# Changing a nanobody against precorrin-2 dehydrogenase

The target is precorrin-2 dehydrogenase from Fusobacterium.

Target sequence: MANKFFPVSIDLNNKNVLIIGAGKIALRKTETLLNYNCNITVITKDILEEKFLELEKNNRIKIFKNQKFEEKFLENIFLVIAATDNEVLNKNISQLCMSKNVLVNNITSKDDMNVRFASIYEKDDIQIAISANANPKKAVEIKNKIKNIFEK

Starting nanobody, numbered sequentially like the target: QVQLVESGGGLVQPGGSLRLSCAASGIDFSNNYMGWYRQAPGKQRELVARSYPASGPTYADSVKGRFTISRDNDKSTVYLQMNSLKPEDTAVYYCNIEYGDNDSGEIDESWGQGTQVTVSS

Predicted complex (target, then binder):
């Protein structure tokens, strides 16, 4: 059948990114985005990963603690990451974003989103994006093979 | 298959220093979280230090200012420099790699076999 996700590069410079949740997967997404010049805001009821507090202290991110997601938080947001541990909540956030043509990634689904992240290998001025249909072990295996070819 | 091998443990007097090393194979370091955990007899395993690819490391409050985590991506090795050691630092120290990627919402991890650190007064 036809592929749903078309691989592209997007410009994140000065774009507003909203992350909903503060667990392990939310942190990994946040850490990846720190390599780009984007404005990261985290909304969460509870901070599960202490690293978020250090990132806030160092002015790398902005956090709204003890805060439920509300539709008003989508104002001027380029990309949303629905990253709570509640699958139903993530689906509802994702559907709302898509209905408003806001880019959204959903960490608890393979398909309830309009943006999927790729595994990234970078060396010098080369960037290689790898998508293995949300299979992290396969994506890591392929990235390691690519690394071995480039770095001998 | 990801393999982690710790070394550098041993017996040391209070106030002494040790440098732990963890060599990894079968995995790229550059985008993954590397960390050190420890487990004293009869206690739960606890985080000691964690190295992040895009930001600075984190430390347990009990080791801040005494321990330093660092990594060498070319050697696929993470280090823990432990200074001003105390008897309560006595534990088995485990290397951990947490790997996941932008492609999925899943995270996996691997552990070393551990290296014993004993601080004897």
């Amino acid at each position: 059948m036809a592929n749903k996700f078309f691989p592209v590069s997007i410009d994140l410079n000065n774009k507003n990114v909203l992350i909903i949740g503060a667990g392990k997967i939310a942190l990994r997404k946040t850490e990846t985005l720190l390599n780009y010049n984007c404005n990261i805001t985290v909304i969460t009821k509870d901070i599960l990963e202490e690293k978020f507090l250090e990132l806030e202290k160092n002015n790398r991110i902005k956090i709204f603690k003890n805060q439920k997601f509300e539709e008003k938080f989508l104002e001027n947001i380029f990309l949303v990451i629905a990253a709570t541990d509640n699958e139903v909540l993530n689906k509802n956030i994702s559907q709302l974003c898509m209905s408003k043509n806001v880019l959204v990634n959903n960490i608890t689904s393979k398909d309830d989103m309009n943006v999927r992240f790729a595994s990234i290998y970078e060396k010098d001025d080369i960037q290689i994006a790898i998508s293995a249909n949300a299979n992290p072990k396969k994506a890591v295996e392929i990235k390691n093979k690519i690394k071995n070819i480039f770095e001998k | 298959q990801v393999q982690l091998v710790e070394s550098g443990g041993g017996l040391v007097q209070p106030g002494g220093s040790l440098r732990l090393s963890c060599a990894a194979s079968g995995i790229d370091f550059s985008n993954n979280y590397m960390g050190w955990y420890r487990q004293a007899p009869g206690k739960q395993r606890e985080l000691v230090a964690r190295s992040y690819p895009a930001s600075g490391p984190t430390y347990a409050d009990s080791v801040k200012g005494r321990f330093t985590i660092s990594r060498d991506n070319d050697k696929s090795t993470v280090y823990l420099q432990m200074n001003s050691l105390k008897p309560e630092d006595t534990a088995v120290y485990y290397c951990n790699i947490e790997y996941g990627d932008n492609d999925s919402g899943e995270i996996d991890e691997s552990w070393g076999q551990g290296t014993q650190v004993t601080v004897s007064s």

All structures and binding effects described here come from computer predictions, not laboratory measurements.

## Step 1: E98D, Y99F and D103N

Q: In the binder's CDR3, E98 forms salt bridges with target K24 and R28, Y99 grazes R28, and D103 lies against target A118 and S131. What do E98D, Y99F and D103N do together?

A: Predicted binding is reduced, with no reliable pose. A shorter aspartate may struggle to reach the positive charges, but no change is tested alone.

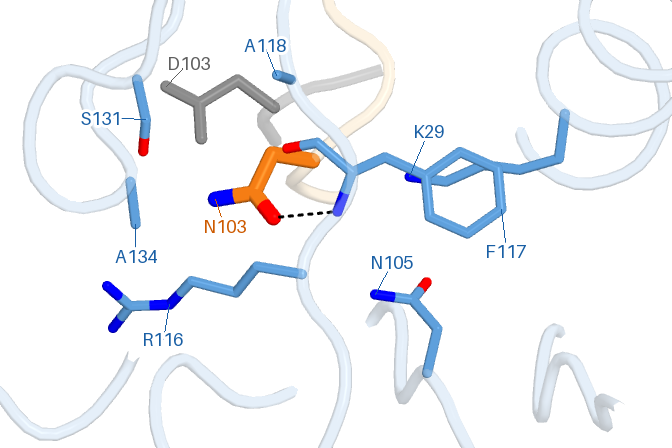
D103N near target R116, A118 and S131, with the old side chain gray, the new one orange and target residues blue. Dashes in these pictures mark polar contacts in a single prediction; a bond that most other predictions lack is treated as absent in the text.

## Step 2: D103Y

Q: Binder D103 also hydrogen-bonds to the target's A132 backbone. How does D103Y fare?

A: Predicted binding is essentially unchanged, so the parent sequence stays. The tyrosine spreads over target R116, F117 and P136 and hydrogen-bonds to S131 and the A132–A134 backbone. Binder D101 loses its salt bridge to target K143, perhaps offsetting these additions.

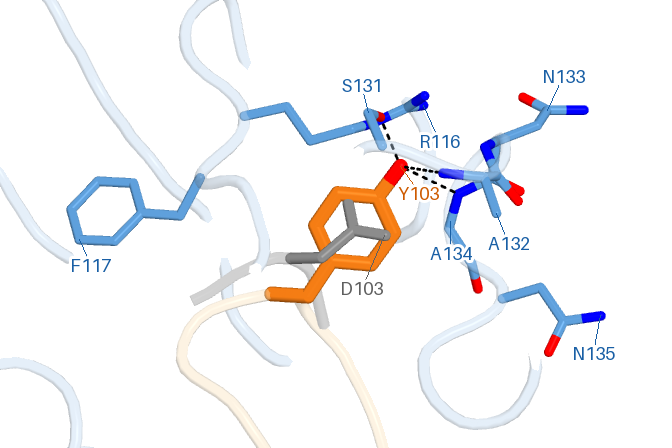
D103Y with target R116, F117 and S131–N135.

## Step 3: S55D

Q: In CDR2, binder S55 hydrogen-bonds to target E31 and K51. What follows from S55D?

A: The variant ranks lower and has no dependable pose. Aspartate could attract K51 yet repel E31, a balance that may depend on the surrounding loop.

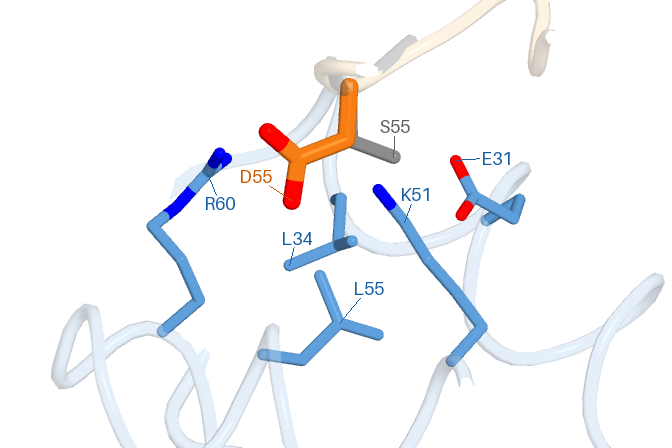
S55D near target E31, K51 and R60.

## Step 4: Y33M, G56A and P57V

Q: Binder Y33, in CDR1, rests on target L27, R28 and E31. In CDR2, the G56 backbone hydrogen-bonds to target K51, which P57 skims. What about Y33M, G56A and P57V?

A: The predicted loss is large, and no convincing pose emerges. Removing the aromatic ring or reshaping CDR2 could each be responsible.

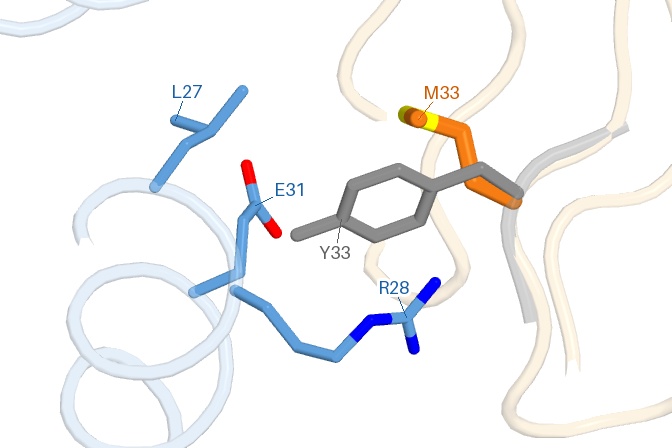
Y33M laid onto the earlier design's pose, beside target L27, R28 and E31.

## Step 5: D101Y

Q: Binder D101, in CDR3, hydrogen-bonds to target S119 and pairs with K143. What is the effect of D101Y?

A: This change is expected to hurt badly. The model cannot place the binder with confidence, possibly because the site suits a small polar group better than a bulky ring.

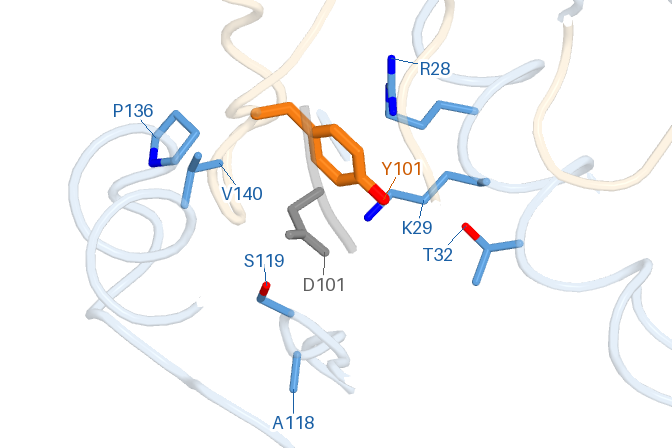
D101Y laid onto the earlier design's pose, near target S119, P136 and V140.

## Step 6: A54Y

Q: Binder A54, in CDR2, touches target E31 and hydrogen-bonds to it through the backbone. How does A54Y compare?

A: Predicted binding is improved, and this becomes the parent sequence. The tyrosine keeps the hydrogen bond and reaches target T32 and N35, so wider coverage of the helix may help. Binder R50 also gains a salt bridge to target E49.

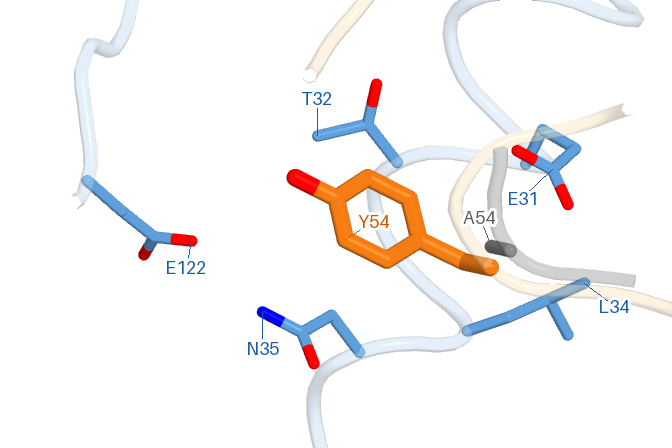
A54Y with target E31, T32 and N35.

## Step 7: G100E

Q: Binder G100, in CDR3, now only brushes target R28. What does G100E do?

A: It is computed to be unfavorable. The glutamate leans on R28 without forming a salt bridge. Binder N31 loses its hydrogen bond to R28, and the R50 bridge to target E49 disappears, suggesting that the added side chain disturbs the fit.

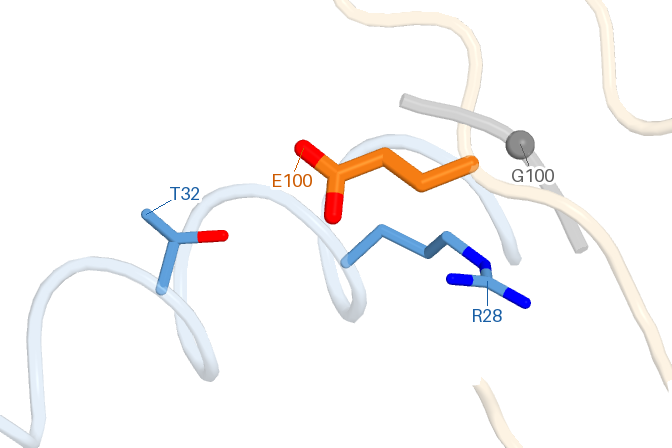
G100E beside target R28 and T32.

## Step 8: Y54M

Q: Binder Y54 covers target E31, T32 and N35. Where does Y54M rank?

A: It ranks lower, so tyrosine stays. Methionine retains E31 and N35 but loses T32, and binder T58 leaves target E54. A flexible chain may cover this surface less well than a ring.

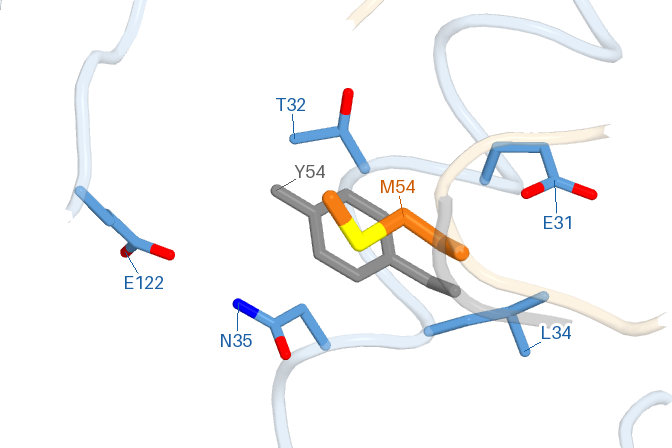
Y54M with target E31, T32 and N35.

## Step 9: Y33F, Y54A and E106K

Q: Binder Y33 hydrogen-bonds to the target's L27 backbone, Y54 lies along the same helix, and E106, in CDR3, touches target P136. What comes of Y33F, Y54A and E106K?

A: The result is a predicted gain, and all three carry forward. F33 keeps its packing on target L27, R28 and E31 without the hydroxyl, A54 meets target L34, and K106 still touches P136. The contacts do not reveal which change matters, but tyrosine at 54 is evidently dispensable in this combination.

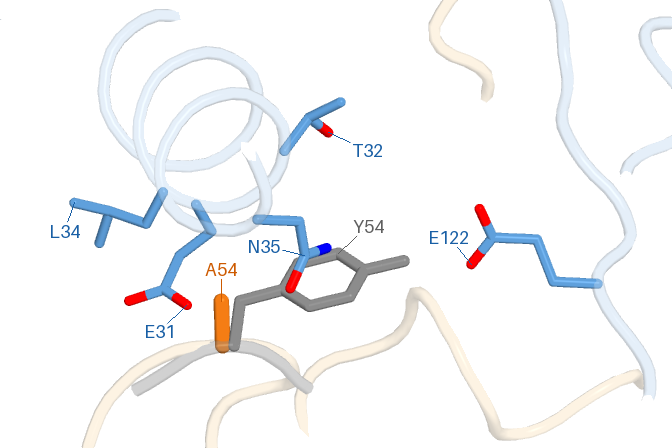
Y54A near target E31, L34 and N35.

## Step 10: F29S, T58P and Y99H

Q: Binder F29, in CDR1, makes no lasting target contact, T58, in CDR2, rests against target K51, and Y99 grazes target R28. How do F29S, T58P and Y99H fare?

A: Together they are expected to hurt. S29 and H99 add no contacts, P58 only skims target K51 and E54, and binder N102 loses its hydrogen bond to target T32. Altered loop shapes are a possible cause.

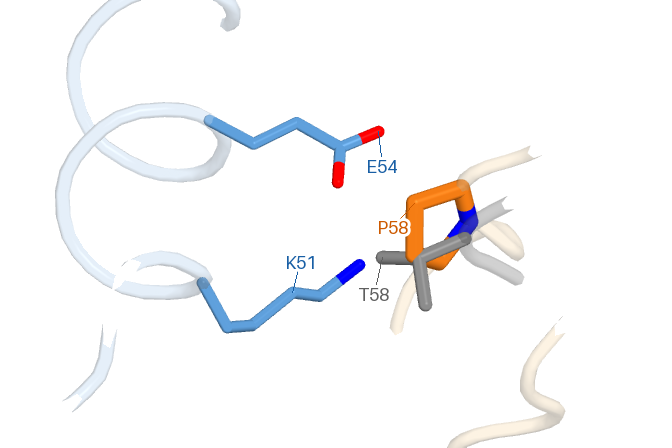
T58P beside target K51 and E54.

## Step 11: D28T, F33I and I107D

Q: Binder D28, in CDR1, pairs with target K147, F33 covers target L27, R28 and E31, and binder I107, in CDR3, lies on target K24 and I25. What about D28T, F33I and I107D?

A: Predicted binding is reduced. T28 trades its salt bridge for hydrogen bonds to target N144, D107 pairs with K24, and I33 retains only L27. Lost ring packing may outweigh the new polar contacts, though the changes cannot be separated.

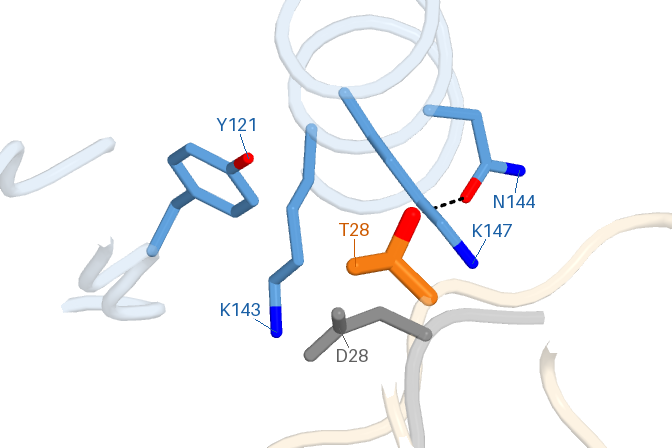
D28T with target Y121, K143, N144 and K147.

## Step 12: D103V

Q: Binder D103 now pairs with target R116 and hydrogen-bonds to the backbone of A132 and A134. What does D103V do?

A: The ranking barely moves, and aspartate stays. Valine gives up those bonds and nestles against target A118 and P136. As with tyrosine, packing seems able to replace charge here.

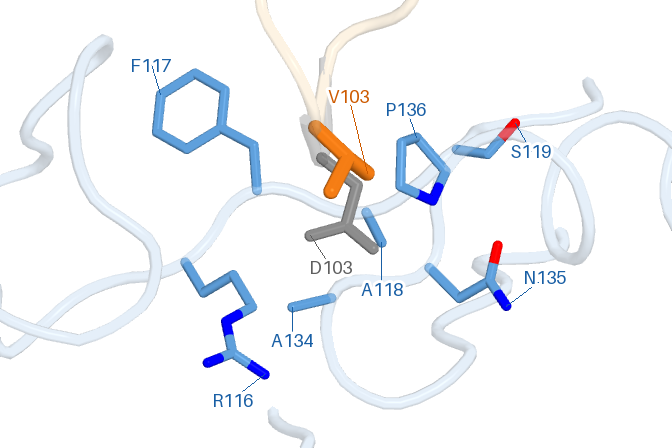
D103V near target R116, A118 and P136.

## Step 13: G105N

Q: Binder G105, in CDR3, makes only faint contact with target I25. What follows from G105N?

A: It is computed to be favorable and joins the parent sequence. The asparagine packs against target I25 and I107 and hydrogen-bonds to target K29 and the I107 backbone. Its amide probably fills unused space while satisfying polar partners.

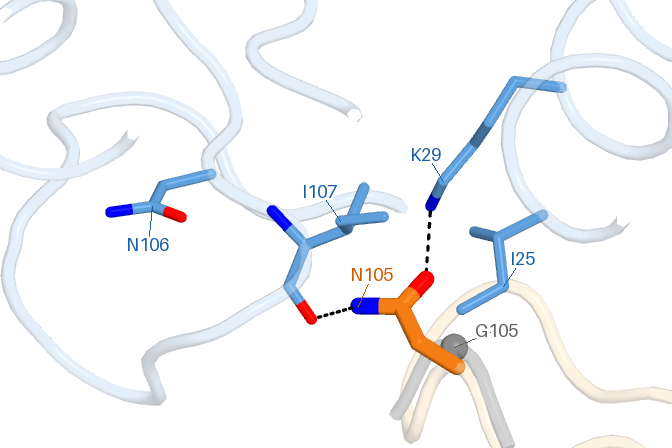
G105N with target I25, K29 and I107.

## Step 14: Y52P

Q: Binder Y52, in CDR2, sits against target E31 and K51. How does Y52P compare?

A: It ranks far lower, without a trustworthy pose. Proline removes the ring and restricts the backbone, either of which could unsettle CDR2.

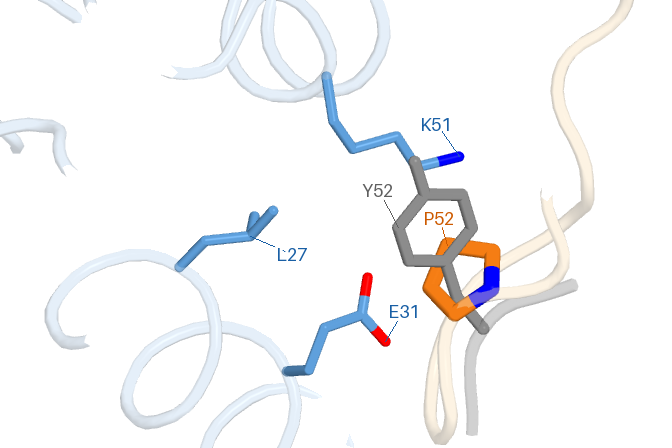
Y52P laid onto the earlier design's pose, near target L27, E31 and K51.

## Step 15: S55D

Q: Binder S55 still hydrogen-bonds to target E31 and K51. What does S55D do in the present parent sequence?

A: This time predicted binding is about unchanged, and serine stays. Aspartate forms salt bridges with target K51 and R60, which may just repay the lost side-chain hydrogen bonds. The contrast with step 3 suggests that its effect depends on the rest of the binder.

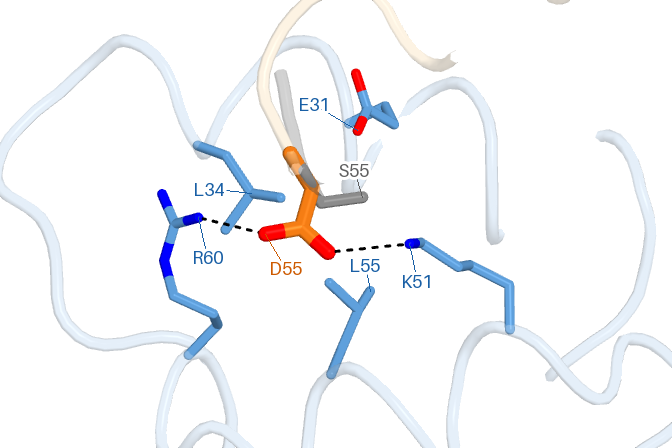
S55D with target E31, K51, L55 and R60.

## Step 16: G56T

Q: Binder G56 hydrogen-bonds to target K51 through its backbone. What is the effect of G56T?

A: There is no clear predicted gain or loss, so glycine remains. Threonine preserves that bond, which needs no particular side chain, although binder S55 loses its own bond to K51.

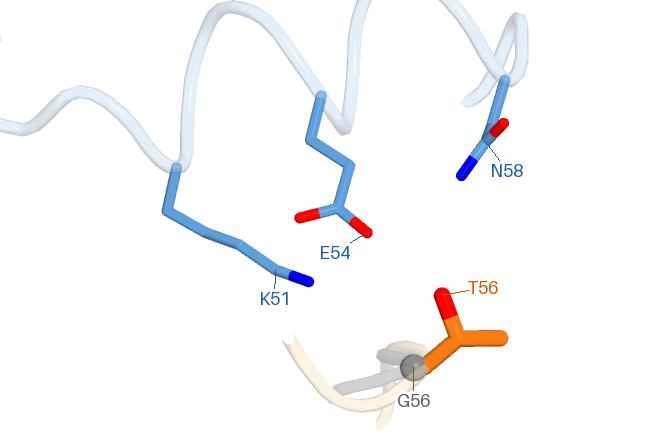
G56T near target K51, E54 and N58.

## Step 17: R50T, Y52I and N102F

Q: In CDR2, binder R50 pairs with target E49, and Y52 touches target E31 and K51. In CDR3, N102 hydrogen-bonds to target K29 and T32. What comes of R50T, Y52I and N102F?

A: Predicted binding is sharply reduced. T50 loses hold of the target, I52 keeps the same neighbors, and F102 adds packing on target L33 and I120 but drops the T32 hydrogen bond. Extra hydrophobic contact apparently cannot cover the combined losses.

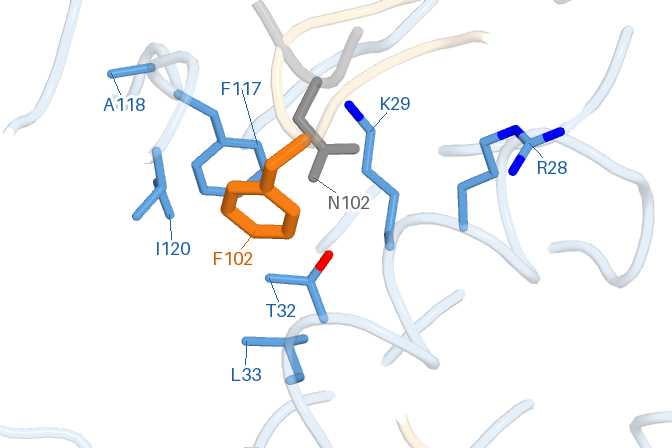
N102F with target K29, T32, L33, F117 and I120.

## The overall best design

The sequence from step 13 is the best, ranking far higher than the start with a confidently predicted interface. Position 54 has returned to alanine, leaving Y33F, G105N and E106K as the net changes.

Final sequence: QVQLVESGGGLVQPGGSLRLSCAASGIDFSNNFMGWYRQAPGKQRELVARSYPASGPTYADSVKGRFTISRDNDKSTVYLQMNSLKPEDTAVYYCNIEYGDNDSNKIDESWGQGTQVTVSS

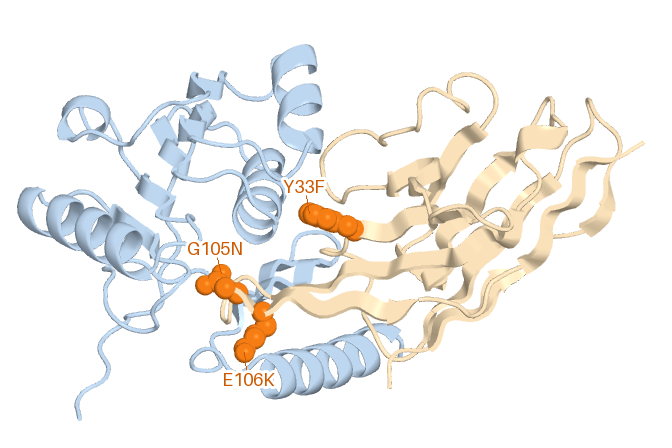
The final complex, with the target pale blue, the binder pale orange and side chains differing from the start as orange spheres.

## What this target wants from a binder

The predictions favor gripping the target's K24–N35 helix with both rings and polar groups. Aromatic residues at binder 33 and 52 cover target L27, R28, E31 and K51, while binder E98 pairs with target K24 and R28, and R50 with target E49. The evidence for keeping these comes mostly from combined changes.

In CDR3, the predictions favor compact polar side chains: D101 for target S119, N102 for K29 and T32, and N105 for K29 and the I107 backbone. The last has the clearest support from a single change that survives into the final design.

Binder positions 103 and 56 tolerate alternatives without predicted benefit, and the preferences at 54 and 55 appear to depend on context. The models argue against proline at 52, glutamate at 100 and tyrosine at 101, and against assuming that an added salt bridge or more packing will improve a design.